The binder covered a surface made of an extended, largely nonpolar loop, an adjoining helix bearing aromatic and aliphatic side chains, and a rim rich in lysine and arginine. This surface belonged to the D-isomer specific 2-hydroxyacid dehydrogenase-like protein of Pedobacter nutrimenti, possibly represented here by a single domain. All structures were modeled, and every effect on binding was a prediction rather than a measurement.

Target sequence: MLIALTFLRTPSPYFWYKILKMSAVAYSVDPPMKEPLAIAYRKKHEITLIANSLGPGTVCYAEGKNAVIVFSEDVITADLLNLLAEAGVKYIASCSVNRSHIDQLAAAQCNIRLGNVPTASLIGFLESERPMTIALEMINNLDKWQADR

Starting binder, 92 residues in three helices: NSAVNFENEEERLEILEEFKEMLENIKEAMEQVENEELRKILEELKKLAKELIKAIEDGNNSSGSEEEFYKKVRKFKELLMKYNAEVAKLLQ

Co-folded model of the target and the binder:
């Protein structure tokens, strides 16, 4: 008599990654942040790292991306937010504990969701540990947005 | 934006073929499995697989939203894992 129970074949983890990953570009990435960001996104999301700051001449790198990752040095004006929205960007994650460098009203008007680094996430870490902690928080932002889309 | 938009055609076709193969595996399992609870999961998996295949085939002409597409992918993954976990539990 044949057994009435059969397992289903499951796709590889890479299949789920390919279909579910978020795509992002990180602007203003300096040498201390390059490796932490590269390590943090391994096999979860696709993040392009660039040294250029975000501005009218570099917004094109965000075309077709779901999200951008920025630093406090990137001044995110209403004009830039409109350009980001036109590029298809729906999310901005800031590597800062605050969002003062972003025009938050304009972001809401463009239907762009914002995230940043919670101050509590940095408590108890050495200065040398901050790059990796910040990188992991950026991945946490992308994970939340991945689940919500 | 279109409801479903993959980065390139090759990636789209690879994902499409994987769902088609999973749909055939589900159909084969439905012919063998008698357990009522497992069959309920298989029916839902089959429905989701067919909907996902159609959405991928239609591409920019898809009637569904991108949000609905990703919700179905997540539900399909969840049910696939639930099904195999239940089979493993019943074989103990």

The binder's first and third helices lay against the target loop from Leu5 to Pro11 and the target helix containing Phe15, Trp16 and Ile19. Each candidate was compared with the working design, the best one up to that point. Residues below belong to the binder unless assigned to the target.

## Candidate 1

Ala3Gly+Lys50Arg made no appreciable difference to predicted binding, and the starting sequence remained the working design. Neither position 3, in the opening loop, nor position 50, in the second helix, engaged the target consistently before or after. A new contact between Met81 and target Thr10 brought no evident benefit.

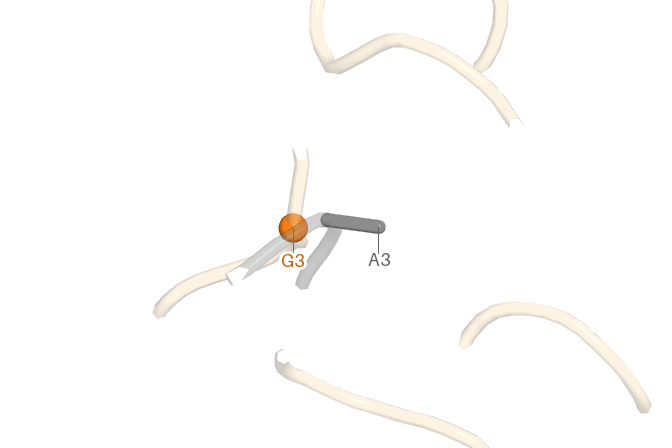
Ala3Gly, with no target residue near enough to draw; close-ups show the old side chain in gray, the new one in orange and target residues in blue. Here and below, any dashes link polar atoms that lie close in one sampled model; a bond that most other predictions lack is treated as absent in the text.

## Candidate 2

Carrying Leu45Asp+Phe69His, the binder was predicted to bind far worse, and the pair was discarded. Leu45 in the second helix had only grazed target Leu8, as had Phe69 in the third helix with target Ile19, yet the candidate could not be placed reliably. The polar replacements may have disturbed the binder's own hydrophobic core.

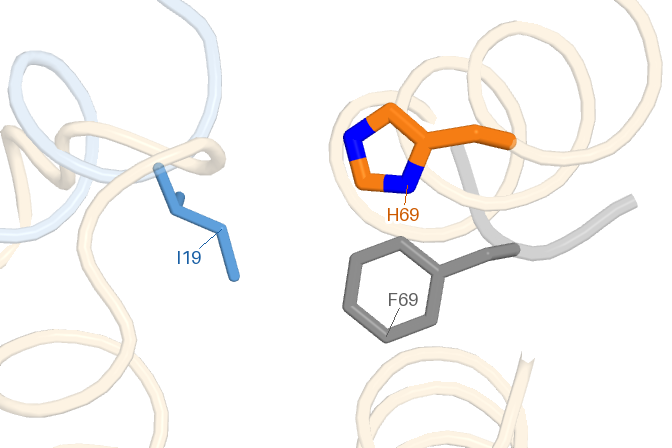
Phe69His near target Ile19, with the candidate laid onto the earlier pose.

## Candidate 3

The computed effect of Glu7Ile+Glu67Ile+Arg74Tyr+Leu90Arg on binding was neutral, and the set was not retained. Ile7 removed a like-charge pairing with target Glu46. In the third helix, Tyr74 traded hydrogen bonds to the backbone of target Gln146, Ala147 and Arg149 for contact with target Leu20, while Ile67 and Arg90 still met target Arg149 and Leu5, respectively. Gains and losses may have cancelled.

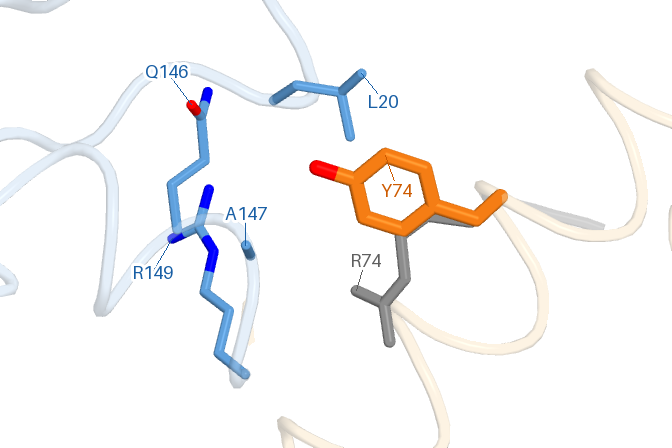
Arg74Tyr with target Leu20, Gln146, Ala147 and Arg149.

## Candidate 4

Phe19Tyr+Tyr83Met made modeled binding far worse and was rejected, with no dependable placement obtained. Phe19 in the first helix had rested against target Phe15 and Ile19, where an added hydroxyl could be costly to bury. Tyr83 in the third helix had covered target Phe7 and Leu8 and donated a hydrogen bond to the target Thr6 backbone, which a methionine side chain cannot do. Either substitution could have been responsible.

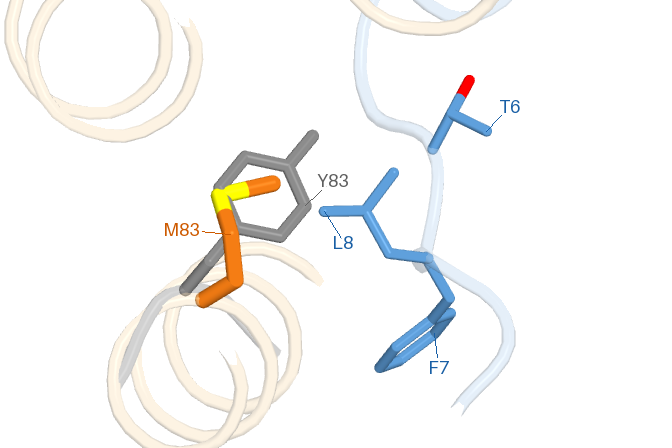
Tyr83Met laid onto the earlier pose, with target Thr6, Phe7 and Leu8.

## Candidate 5

With Lys27Glu+Gln32Lys+Lys40Ala+Lys77Arg, the binder was expected to bind worse than the working design, which was kept. Gln32 had hydrogen-bonded to target Thr6, whereas Lys32 only brushed target Ala4. Arg77 preserved the contact with target Trp16, and positions 27 and 40 stayed off the interface. The lost hydrogen bond was a plausible cause, though it was not isolated.

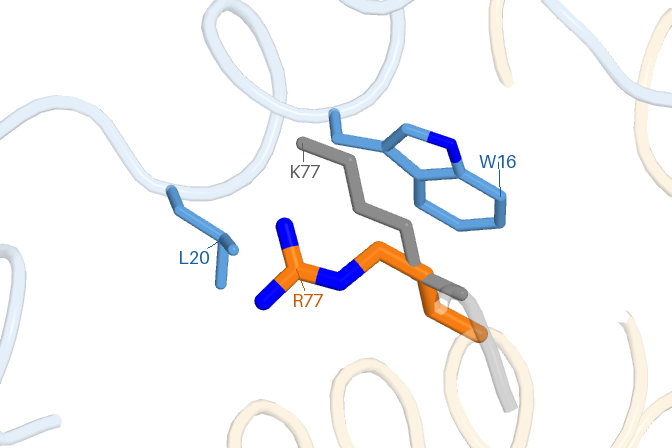
Lys77Arg with target Trp16 and Leu20.

## Candidate 6

The predicted effect of Leu38Val+Leu91Ala was neutral, and neither was adopted. Ala91, late in the third helix, gave up target Phe7 and scarcely reached target Leu5, while Val38 lost a marginal contact there. Val87 now met target Leu5, perhaps compensating. The hydrogen bond from Asn25 to target Arg9 and the contact of Leu42 with target Leu8 also disappeared.

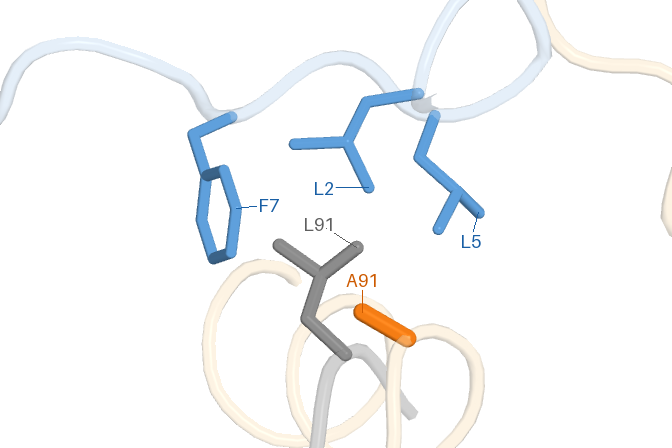
Leu91Ala with target Leu2, Leu5 and Phe7.

## Candidate 7

Glu7Arg+Leu38Tyr+Phe76Trp+Leu80Gln left computed binding about the same and was not carried forward. Arg7 formed a salt bridge with target Glu46 but approached target Lys65, apparently exchanging one repulsion for another. Trp76 stayed against target Trp16 and Gln80 against target Leu8 and Thr10, while Tyr38 made no lasting contact. Tyr70 gained a hydrogen bond to the target Ile19 backbone, but Val73 and Tyr83 lost some packing.

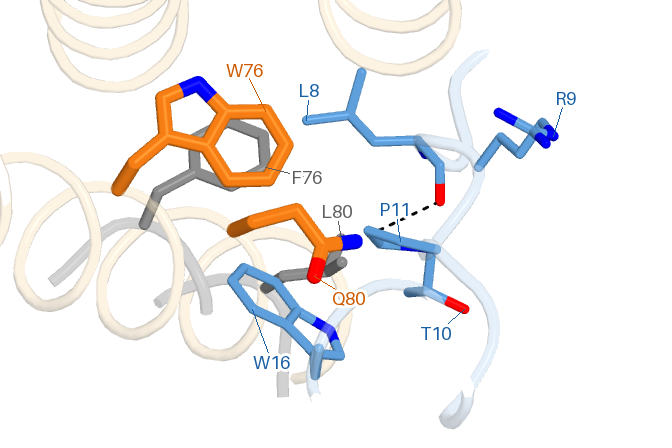
Leu80Gln and Phe76Trp with target Leu8, Thr10 and Trp16.

## Candidate 8

Carrying Glu18Lys+Ile26Arg, the binder was predicted to bind far worse, and the candidate was dropped without a credible binding arrangement. In the first helix, Glu18 had lain against target Pro11 and Phe15, and Ile26 against target Leu8. Arginine probably suited that nonpolar site poorly, particularly with target Arg9 nearby, although the charge reversal at position 18 may have contributed.

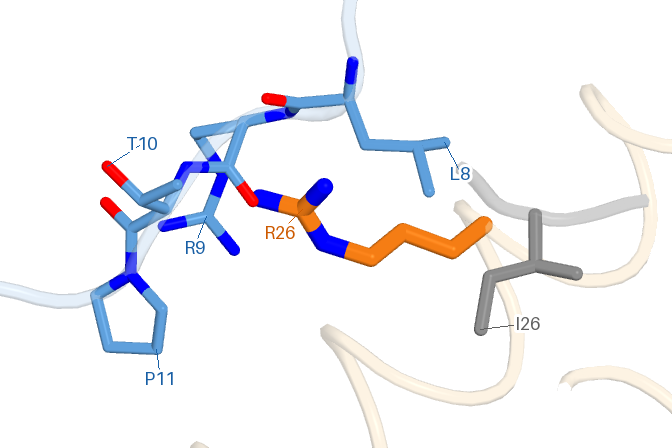
Ile26Arg laid onto the earlier pose, with target Leu8 through Pro11.

## Candidate 9

The modeled effect of Ser2Pro+Glu18Gly+Asn25Glu+Lys77Met on binding was positive, and this became the working design. Glu25 in the first helix kept the asparagine's packing and its hydrogen bond to the target Arg9 backbone, and added a salt bridge to that arginine. Met77 in the third helix retained target Trp16 and took over target Leu20 from Val73, placing an uncharged side chain on a nonpolar patch.

In the opening loop, the backbones of Pro2 and Ala3 gained hydrogen bonds to target Lys90, and Asn5 engaged target Gly64. Together these gains presumably outweighed the packing on target Pro11 and Phe15 that Gly18 largely surrendered, but no single substitution could be credited.

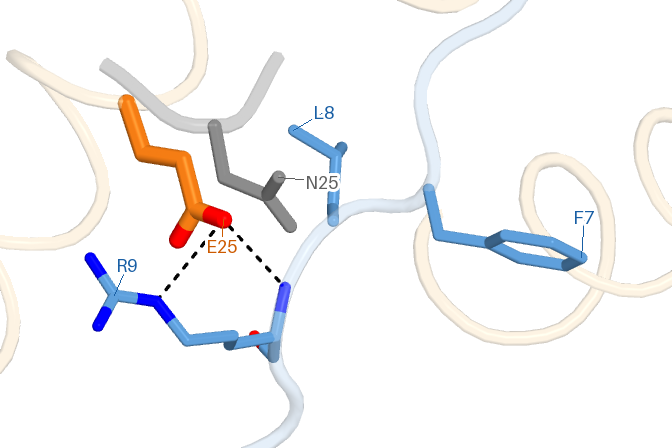
Asn25Glu with target Phe7, Leu8 and Arg9.

## Candidate 10

Glu7Val+Phe76Trp made little difference to expected binding, so the working design stood. Glu7 had by now formed salt bridges with target Lys21 and Lys65 while remaining near target Glu46. Valine replaced both attraction and repulsion with packing against target Lys21 and Glu46, possibly an even trade. Trp76 again met target Trp16, while Ala3 and Asn5 lost hydrogen bonds and Leu80 left target Thr10.

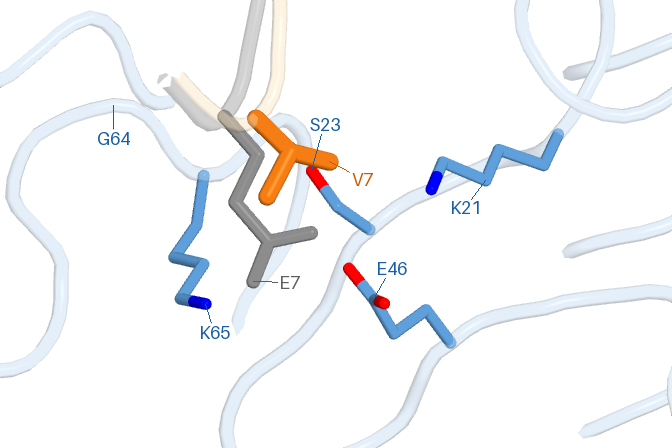
Glu7Val with target Lys21, Glu46 and Lys65.

## Candidate 11

With Glu67Lys+Leu91Met, the binder was predicted to bind better, and both third-helix substitutions entered the working design. Their partners were unchanged: target Arg149 for Lys67, and target Leu5 and Phe7 for Met91. Tyr70 gained a hydrogen bond to target Arg149, Asn5 exchanged one with target Gly64 for one with target Asn66, and Ala3 lost its bond to target Lys90. Flexible methionine may have fitted the nonpolar loop better, but the contacts did not clearly explain the gain.

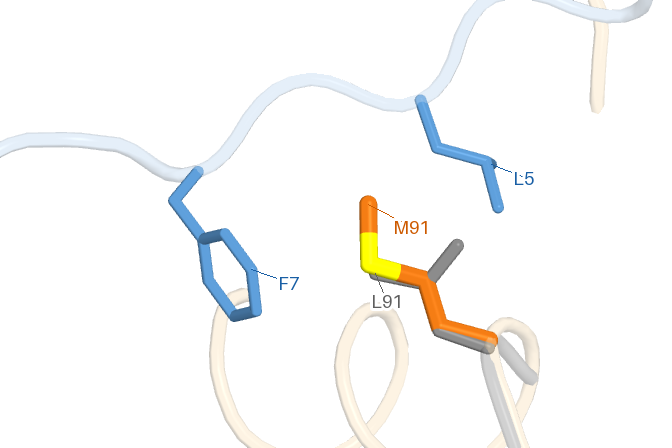
Leu91Met with target Leu5 and Phe7.

## Candidate 12

The computed effect of Ala3Leu+Phe19Tyr+Ile26Arg+Asn84Phe on binding was strongly negative, and the set was rejected, having yielded no trustworthy complex. Ala3 had been peripheral, but Asn84 had lain against target Phe7 and Leu8 and hydrogen-bonded to the latter's backbone, which a phenyl ring cannot do. Phe19Tyr and Ile26Arg had each appeared in an earlier severe loss, adding to the suspicion that these sites disfavored polar groups.

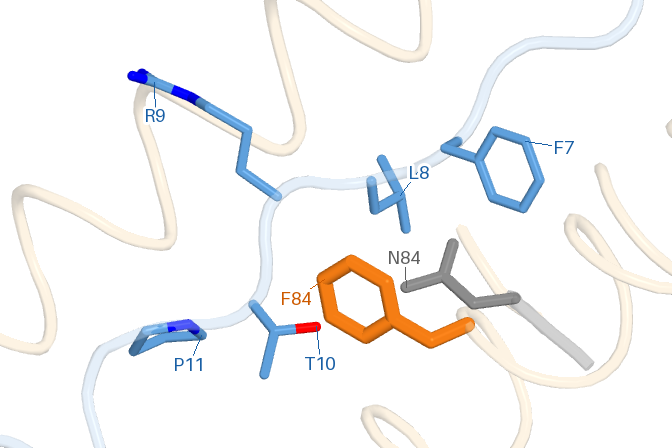
Asn84Phe laid onto the earlier pose, with target Phe7 through Pro11.

## Candidate 13

Glu11Lys+Ile15Gln+Ala88Thr+Leu90Gly weakened predicted binding and was set aside. In the first helix, Lys11 lost the salt bridge to target Lys21 and the contact with target Lys18, consistent with charge repulsion, and Gln15 kept target Ile19 but not target Lys18. In the third helix, Thr88 hardly reached target Phe7 and Gly90 left target Leu5. Pro2 and Asn5 also lost contacts, so the cost may have been shared.

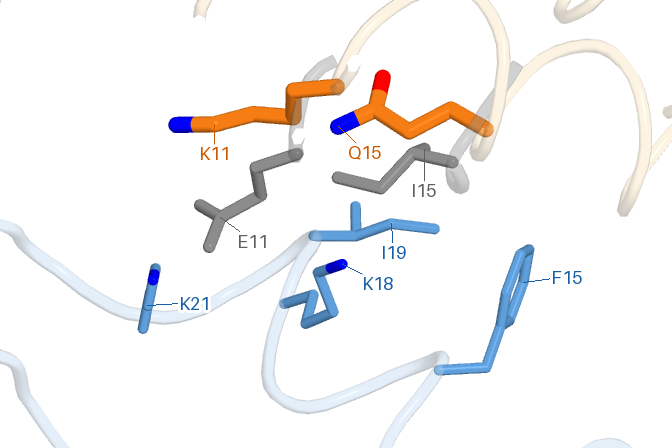
Ile15Gln and Glu11Lys with target Phe15, Lys18, Ile19 and Lys21.

## Candidate 14

Carrying Lys46Gln+Lys82Ala, the binder was expected to bind much like the working design, which remained in place. These positions, in the second and third helices, had no persistent target partner in either form, which probably explained their tolerance. Asn5 lost its hydrogen bond to target Asn66 without evident cost.

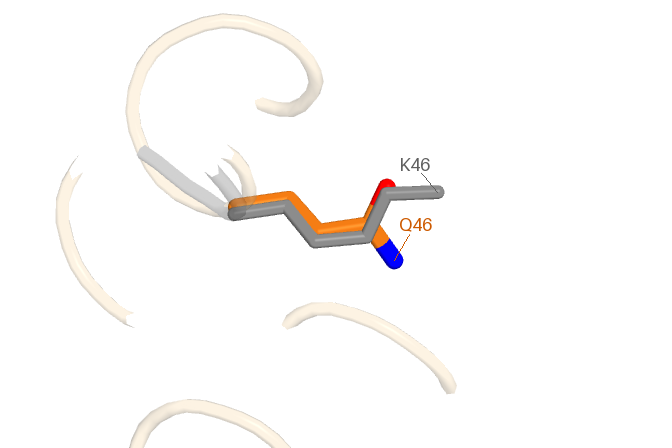
Lys46Gln, with no target residue within drawing distance.

## Candidate 15

The modeled effect of Glu7Tyr+Gln32Asn on binding was neutral, and the pair was not kept. Tyr7 exchanged the glutamate's charge interactions for packing against target Ile19 and a hydrogen bond to its backbone. Position 32, already only skimming target Ala4 and Thr6, now skimmed target Ile3. New contacts of Phe6 with target Lys65 and Asn66 may have offset losses at Pro2 and Asn5.

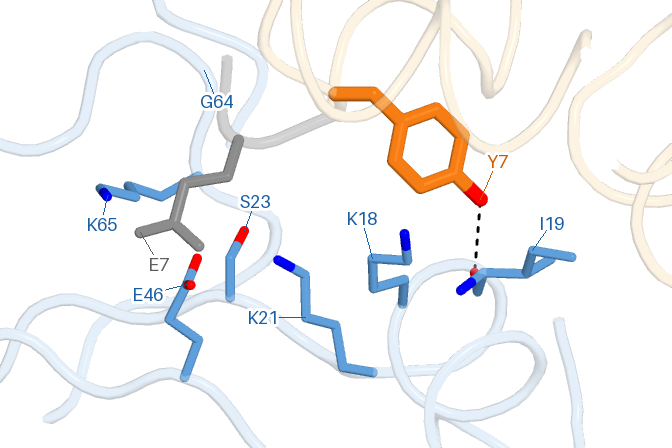
Glu7Tyr with target Ile19, Lys21, Glu46 and Lys65.

## Final design and predicted preferences

Candidate 11 was the best design overall. It carried Ser2Pro+Glu18Gly+Asn25Glu+Glu67Lys+Lys77Met+Leu91Met, had a confidently modeled interface and was predicted to bind better than the start.

Final sequence: NPAVNFENEEERLEILEGFKEMLEEIKEAMEQVENEELRKILEELKKLAKELIKAIEDGNNSSGSEKEFYKKVRKFMELLMKYNAEVAKLMQ

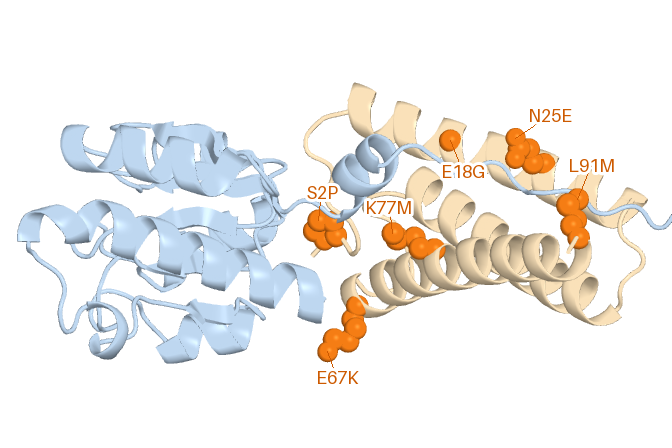
The final complex, with the target in pale blue, the binder in pale orange and side chains differing from the start as orange spheres.

The predictions favored a nonpolar center, with Ile15, Phe19, Met22, Val73, an aromatic residue at 76 and Met77 covering the target helix. Along the target loop, they favored hydrophobic Ile26, Val87 and Met91, together with Tyr83 and Asn84, whose side chains hydrogen-bonded to its backbone. At the rim, acidic Glu11, Glu14 and Glu25 complemented target Lys21, Lys18 and Arg9, respectively. Position 7, facing mixed charges, accepted varied chemistry without net gain.

The predictions argued against polar or charged groups at positions 19, 26, 45 and 69, against removing the hydrogen-bonding side chains at 83 and 84, and less strongly against a positive charge at 11. Because substitutions always came in groups, each of these positional preferences remained an inference.